Researcher: The target is an ASCH domain-containing protein from Halobacteria: MSDNEHREIKFADELVAPLLDGEKEATVRYDGFRGVGVGDTLLGTTTDGTPFAELEITRTATVLAVEAHDVIEVFGAKYSSTCPEDVIKSLNKHYDESIGPGTTVQVLVYEVQNRLDTNY
The starting nanobody is: QVQLQESGGGLVQAGGSLRLSCAASGNSGSFYFMGWYRQAPGKEREFVAGIRRDGSTYYADSVKGRFTISRDNAKNTVYLQMNSLKPEDTAVYYCAVIGPRGYVNPGNLRYWGQGTQVTVSS

Here is the predicted structure of the unmutated complex.
Amino acid sequence: MSDNEHREIKFADELVAPLLDGEKEATVRYDGFRGVGVGDTLLGTTTDGTPFAELEITRTATVLAVEAHDVIEVFGAKYSSTCPEDVIKSLNKHYDESIGPGTTVQVLVYEVQNRLDTNY
Amino acid sequence: QVQLQESGGGLVQAGGSLRLSCAASGNSGSFYFMGWYRQAPGKEREFVAGIRRDGSTYYADSVKGRFTISRDNAKNTVYLQMNSLKPEDTAVYYCAVIGPRGYVNPGNLRYWGQGTQVTVSS
């Protein structure tokens, strides 16, 4: 059912429900999203590629990994990490690159535009 | 609106020390994050050190053990103590602050200072 005309953004399966409930409104990405701007729509997918929502980007910033948590706080967005160390650990878990405090990352803040769950 | 004023830069011999200060004005709240960054000629601006409101500190690998960041939240001032200086530390040093919520200009995530030159001679 989902429309694949939008750039995809993958989330761990356990994050889908909090995201749809408005309890996770931001993500931090190391690469692949530098050209994403406010007003863009991304297609949220599960780990196996199943679309679950269209996400409108409401804020974006290119910052350093050490800054990302506090930038999300400035934006007023809900996010799971409580400190810069947790952001850096999460990034290193998901990328083969060594991510340090001075590594450039993208903060994306989004709202659920449309839910695309497969309930038929 | 926030204004930042760096001070303490100058010329120093290798092995020497300098202390940079950056005072923020025009904001009554505590900043979430205050940081020092540097840019040498022909290089990109790079992170040096950062300190959060709770006192947690972060350093680039190239300065760990030599530089110490601190802050005085009551004065909205951040300091960078630079010891064992090397010619490679020569750069313009900038301070920047993030937050608090509600005091960020639209389109401008950080407030930056004008920079202070640090020159380390061999």

Modeller: All structures and binding outcomes here are computed from modelled interfaces rather than measured.

Researcher: Numbering sequentially along each chain, what does L109W in the binder's CDR3 do?

Modeller: Predicted binding is about the same, so the starting design remains our baseline. Tryptophan keeps leucine's contacts with target V71 and F75 and reaches strand residues A61 and V63, while binder P106 meets target R59. The extra coverage brings no evident benefit.

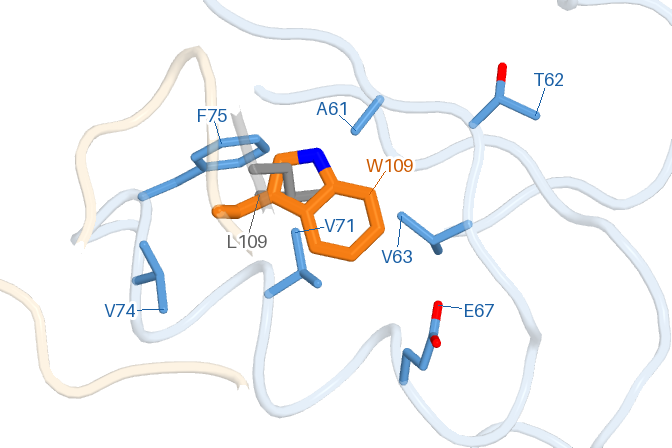
L109W beside target A61, V63, V71 and F75, with the old side chain gray, the new one orange and target residues blue. Throughout, dashed lines are the polar contacts of just the one model drawn; the description keeps to bonds found in a majority of the models.

Researcher: What about Y103I, also in CDR3?

Modeller: This mutant is predicted to bind better and becomes the baseline. Neither side chain touches the target consistently, although binder P106 gains contact with target F75. The effect may be indirect, through the loop's shape.

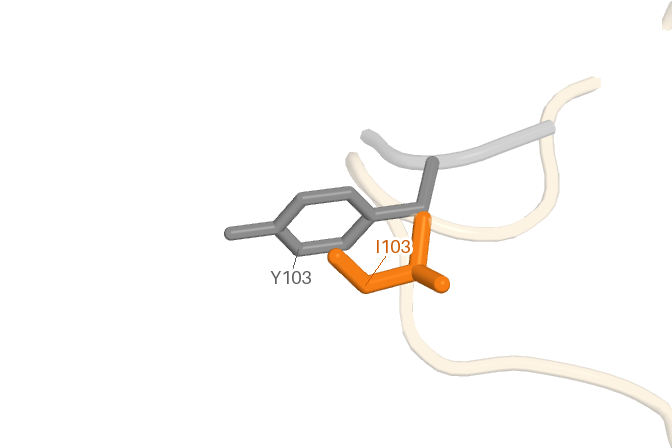
Y103I, with no target residue close enough to draw.

Researcher: And F33L in CDR1 with R52N and Y58N in CDR2?

Modeller: Predicted binding is far worse. Binder position 52 trades its salt bridge to target D70 for a hydrogen bond. Position 33 exchanges target V66 for E67, and position 58 loses target P84. Losing a charge pair and aromatic packing could both matter, but their effects aren't separated.

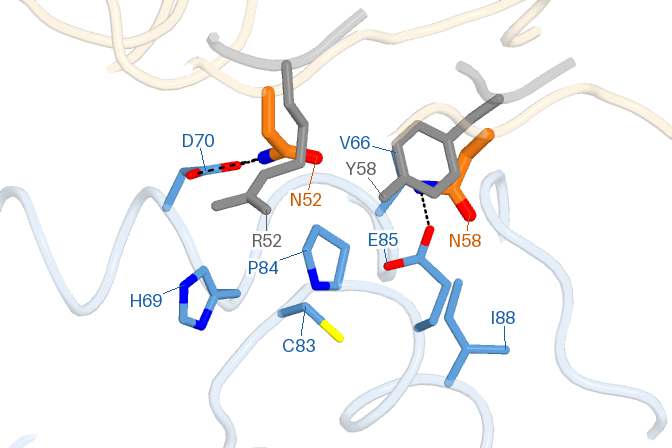
Y58N and R52N near target V66, D70, P84 and E85.

Researcher: How does Y58E fare with R101N and V104G in CDR3?

Modeller: It is predicted to bind much worse. Glutamate puts a negative charge beside target E85, formerly the tyrosine's hydrogen-bond partner, so repulsion is plausible. Binder position 101 also loses its hydrogen bond to the backbone of target E73, and CDR3 contacts with target V71, V74 and F75 disappear.

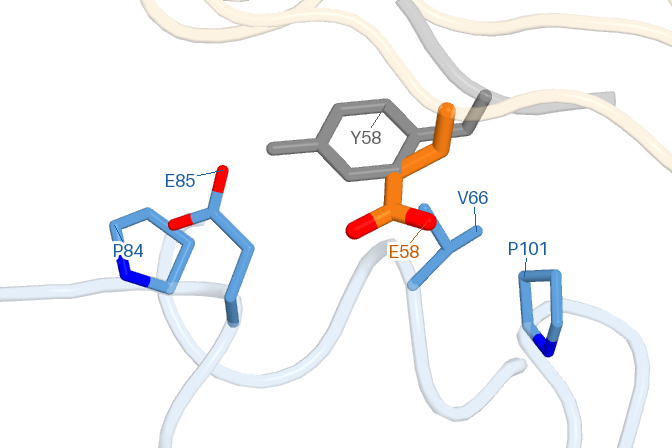
Y58E beside target V66, P84, E85 and P101.

Researcher: What does P106M in CDR3 do?

Modeller: Predicted binding is essentially unchanged, and proline stays. It rests against target R59 and F75, whereas methionine finds no lasting partner, suggesting those contacts are dispensable.

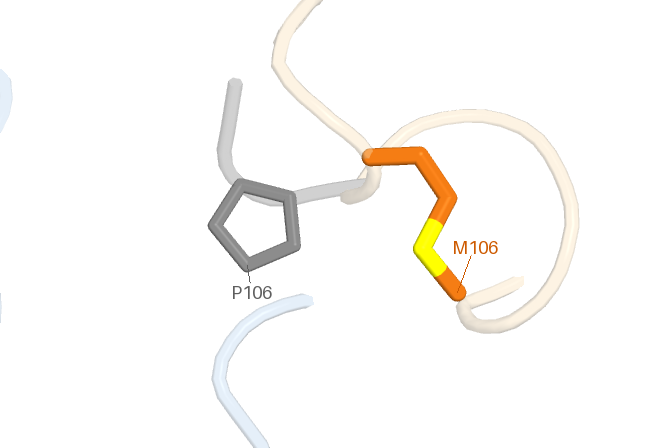
P106M, with the old binder laid onto the new pose and no target residue close enough to draw.

Researcher: And I98R, earlier in that loop?

Modeller: That mutant is predicted to bind far worse. Isoleucine lies against E67, D70 and V71 on a target helix. The mutant cannot be placed reliably, so its contacts are unknown. Despite the nearby acids, arginine may be too long and polar for this spot.

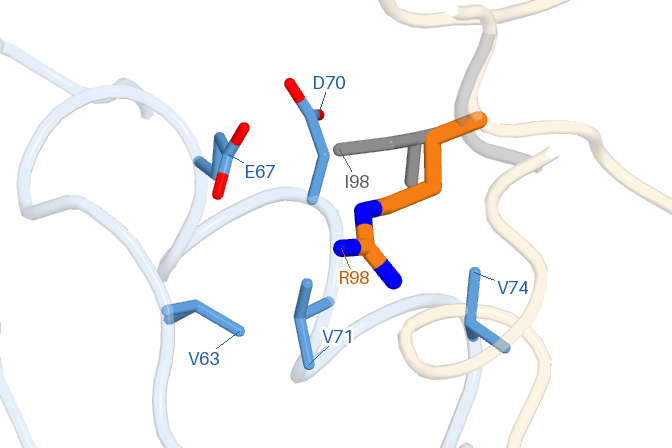
I98R laid onto the earlier design's pose, near target E67, D70 and V71.

Researcher: Suppose F33I, R101Y and P106R come together?

Modeller: Much worse binding is predicted, with no dependable arrangement of the complex. In the baseline, binder F33 touches target V66 and D70, binder R101 bonds to target E73's backbone, and binder P106 meets target R59 and F75. No single substitution can be blamed.

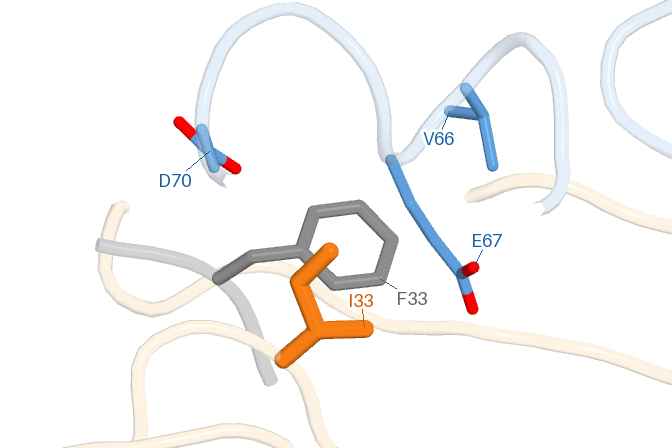
F33I beside target V66, E67 and D70.

Researcher: What about Y58K alone?

Modeller: It is predicted to bind worse. Lysine keeps target V66 and reaches I88, but loses P84 and the hydrogen bond to E85. No salt bridge replaces that bond, suggesting this patch suits an aromatic ring more than a flexible positive side chain.

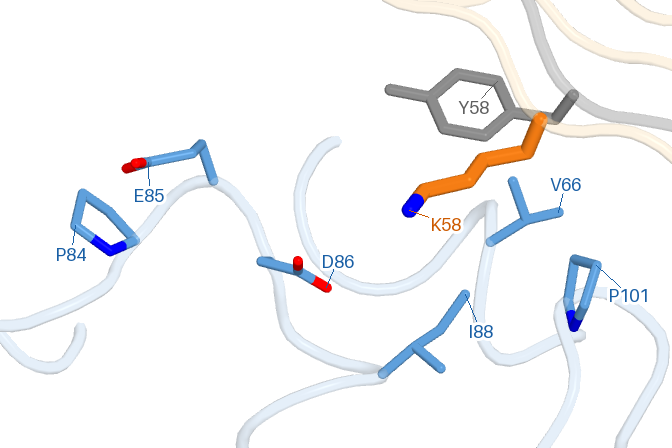
Y58K near target V66, P84, E85 and I88.

Researcher: And Y58I with R101L and P106Q?

Modeller: Predicted binding becomes far worse. Isoleucine retains target V66 and E85 but loses P84 and the hydrogen bond. Leucine still touches target V74 but cannot reproduce arginine's bond to the E73 backbone, and glutamine has no consistent contact. These losses may add up.

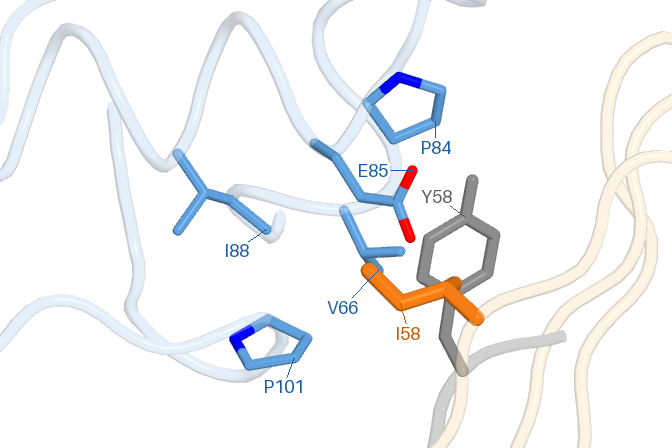
Y58I near target V66, P84 and E85.

Researcher: What happens with L109Y?

Modeller: Better binding is predicted, so it joins Y103I in the baseline. Tyrosine keeps target V71 and F75 and adds A61, V63 and V74, spanning a hydrophobic patch between strand and helix. Tryptophan also reaches the strand, without V74 or any gain, so fit probably matters more than size.

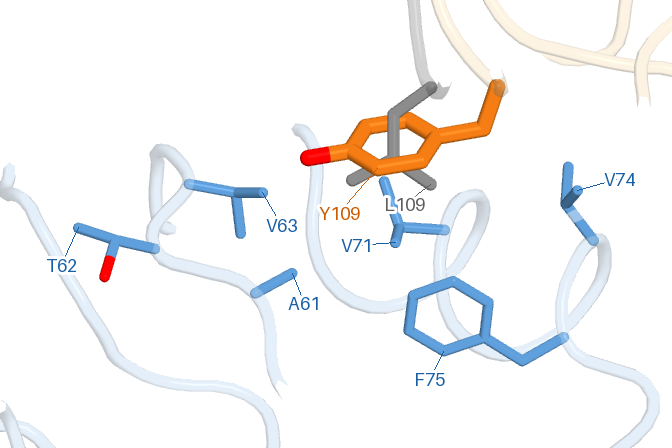
L109Y against target A61, V63, V71, V74 and F75.

Researcher: From there, how about F33H, Y58E and Y109A?

Modeller: This mutant is predicted to bind far worse, and its placement is uncertain. Alanine is presumably too small to span tyrosine's patch, while the other substitutions put more polar groups where rings cover target V66.

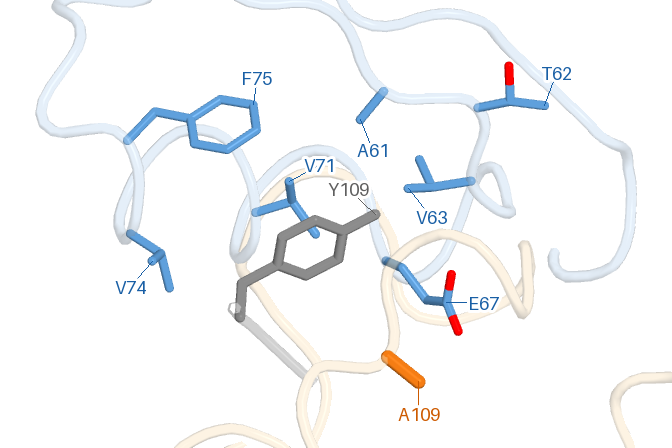
Y109A laid onto the earlier design's pose, near target A61, V63, V71, V74 and F75.

Researcher: And F33K by itself?

Modeller: Predicted binding is much worse, with no trustworthy pose to inspect. Phenylalanine lies against target V66 and D70, and a positive charge apparently cannot replace that packing, even beside an acid.

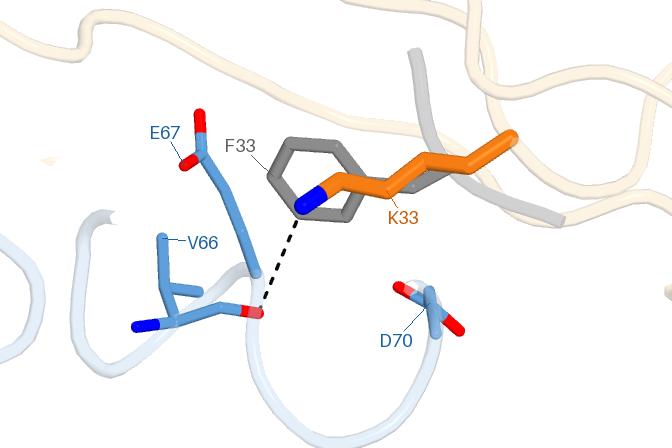
F33K near target V66, E67 and D70.

Researcher: What do Y58S, Y59V and Y109D do together?

Modeller: They make predicted binding far worse, and the new contacts can't be assigned reliably. Binder Y59 only grazes target P101. Likelier causes are removing the ring over target V66, P84 and E85, and introducing a charge at the hydrophobic patch around target V71.

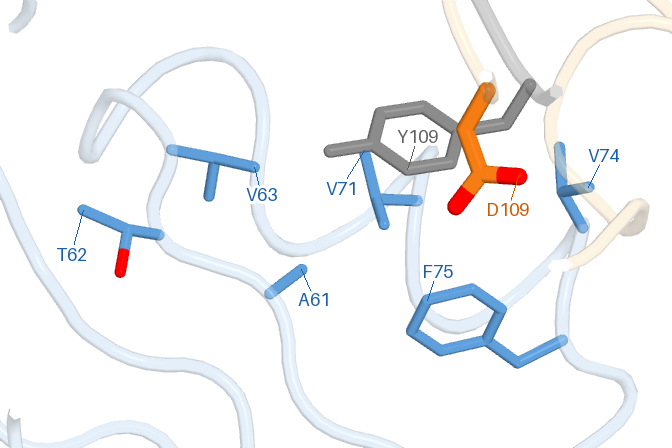
Y109D laid onto the earlier design's pose, near target V63, V71, V74 and F75.

Researcher: How does P106M behave with binder Y109 present?

Modeller: Predicted binding is about level, so the baseline stands. This time methionine keeps proline's contacts with target R59 and F75, without an apparent advantage.

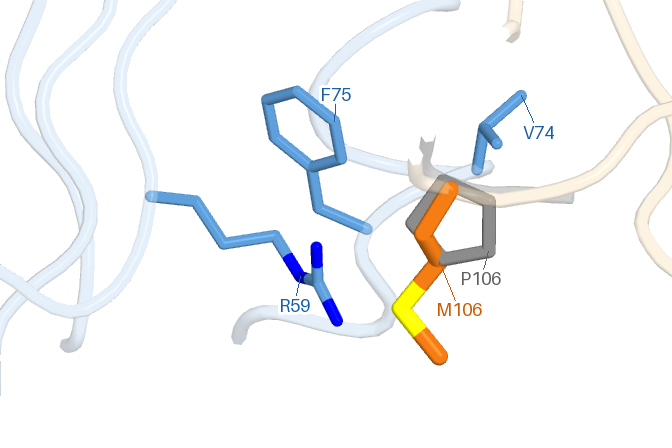
P106M beside target R59, V74 and F75.

Researcher: And Y58F with Y109S and R110S?

Modeller: The mutant is predicted to bind far worse. Phenylalanine preserves the contacts with target V66, P84 and E85, but the serines give up the hydrophobic patch and binder R110's salt bridge to target E67. The binder shifts and loses further contacts with target V71 and V74. That points toward the serines, though neither is tested alone.

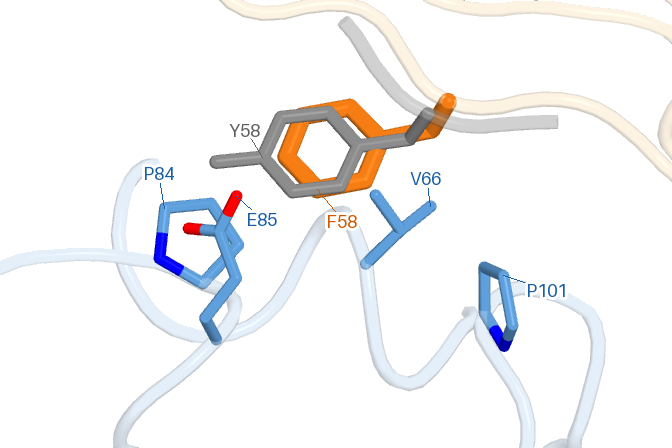
Y58F beside target V66, P84, E85 and P101.

Researcher: What about Y32D in CDR1 with N105S and R110K in CDR3?

Modeller: This combination is predicted to bind better, and all three enter the baseline. Lysine keeps the salt bridge to target E67, and serine, like asparagine, only brushes target V74, which binder P106 now touches. However, aspartate gives up tyrosine's packing against target D70, E73 and V74 and sits near D70's like charge. Binder R101 also approaches the positive target R59. The contacts don't explain the gain.

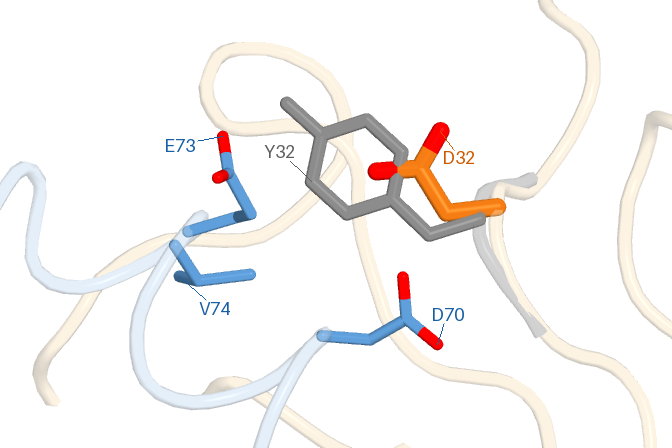
Y32D near target D70, E73 and V74.

Researcher: And F33N, Y58M and R101H?

Modeller: Much worse binding is predicted. Asparagine hydrogen-bonds to target D70 but loses V66, while methionine trades target P84 for I88 and P101. Histidine touches target E73 but lacks the bonds that arginine makes in this baseline to the backbone of target V74 and F75. The new contacts seem not to compensate.

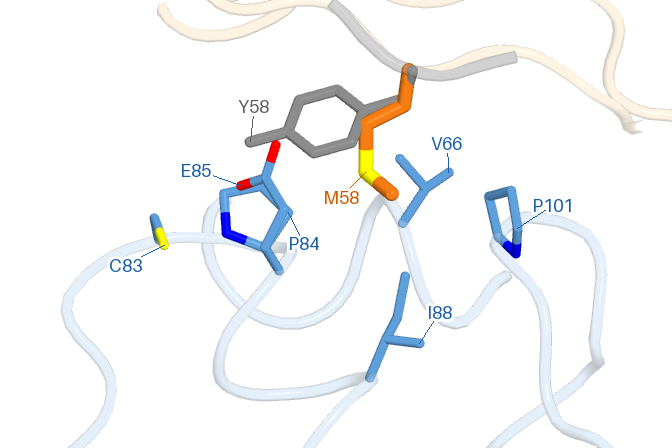
Y58M near target V66, P84, E85, I88 and P101.

Researcher: Which design comes out best overall?

Modeller: The one carrying Y32D, Y103I, N105S, L109Y and R110K. It is predicted to bind far better than the start, with a confidently modelled interface: QVQLQESGGGLVQAGGSLRLSCAASGNSGSFDFMGWYRQAPGKEREFVAGIRRDGSTYYADSVKGRFTISRDNAKNTVYLQMNSLKPEDTAVYYCAVIGPRGIVSPGNYKYWGQGTQVTVSS

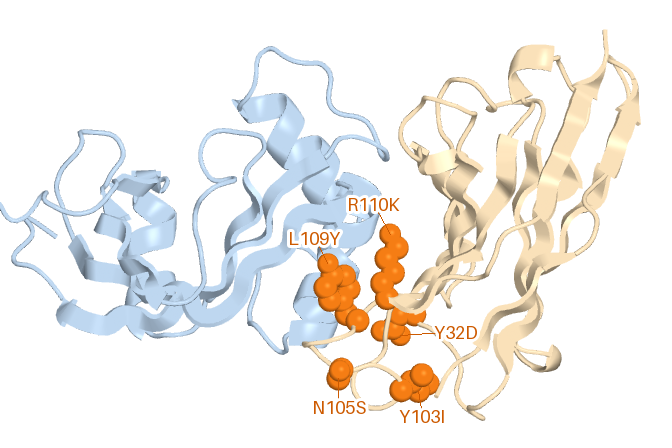
The final complex, with the target pale blue, the binder pale orange and side chains that differ from the start as orange spheres.

Researcher: So what does this target want from a binder?

Modeller: The predictions favor hydrophobic coverage flanked by salt bridges. Tyrosine at binder position 109 suits the patch formed by target A61, V63, V71, V74 and F75. Aromatic rings at binder positions 33 and 58 cover target V66, and the compact, nonpolar binder I98 fits against the helix. Binder R52 and a positive residue at 110 pair with target D70 and E67, while binder R101 bonds to the target backbone, though none of these is changed alone. Framework residues Y37 and F47 cover target L64 but go untested.

The predictions disfavor lysine at binder positions 33 or 58 and arginine at 98, so a nearby target acid is not enough reason to trade packing for charge. Combinations placing small or acidic residues at 58 or 109 also fare poorly.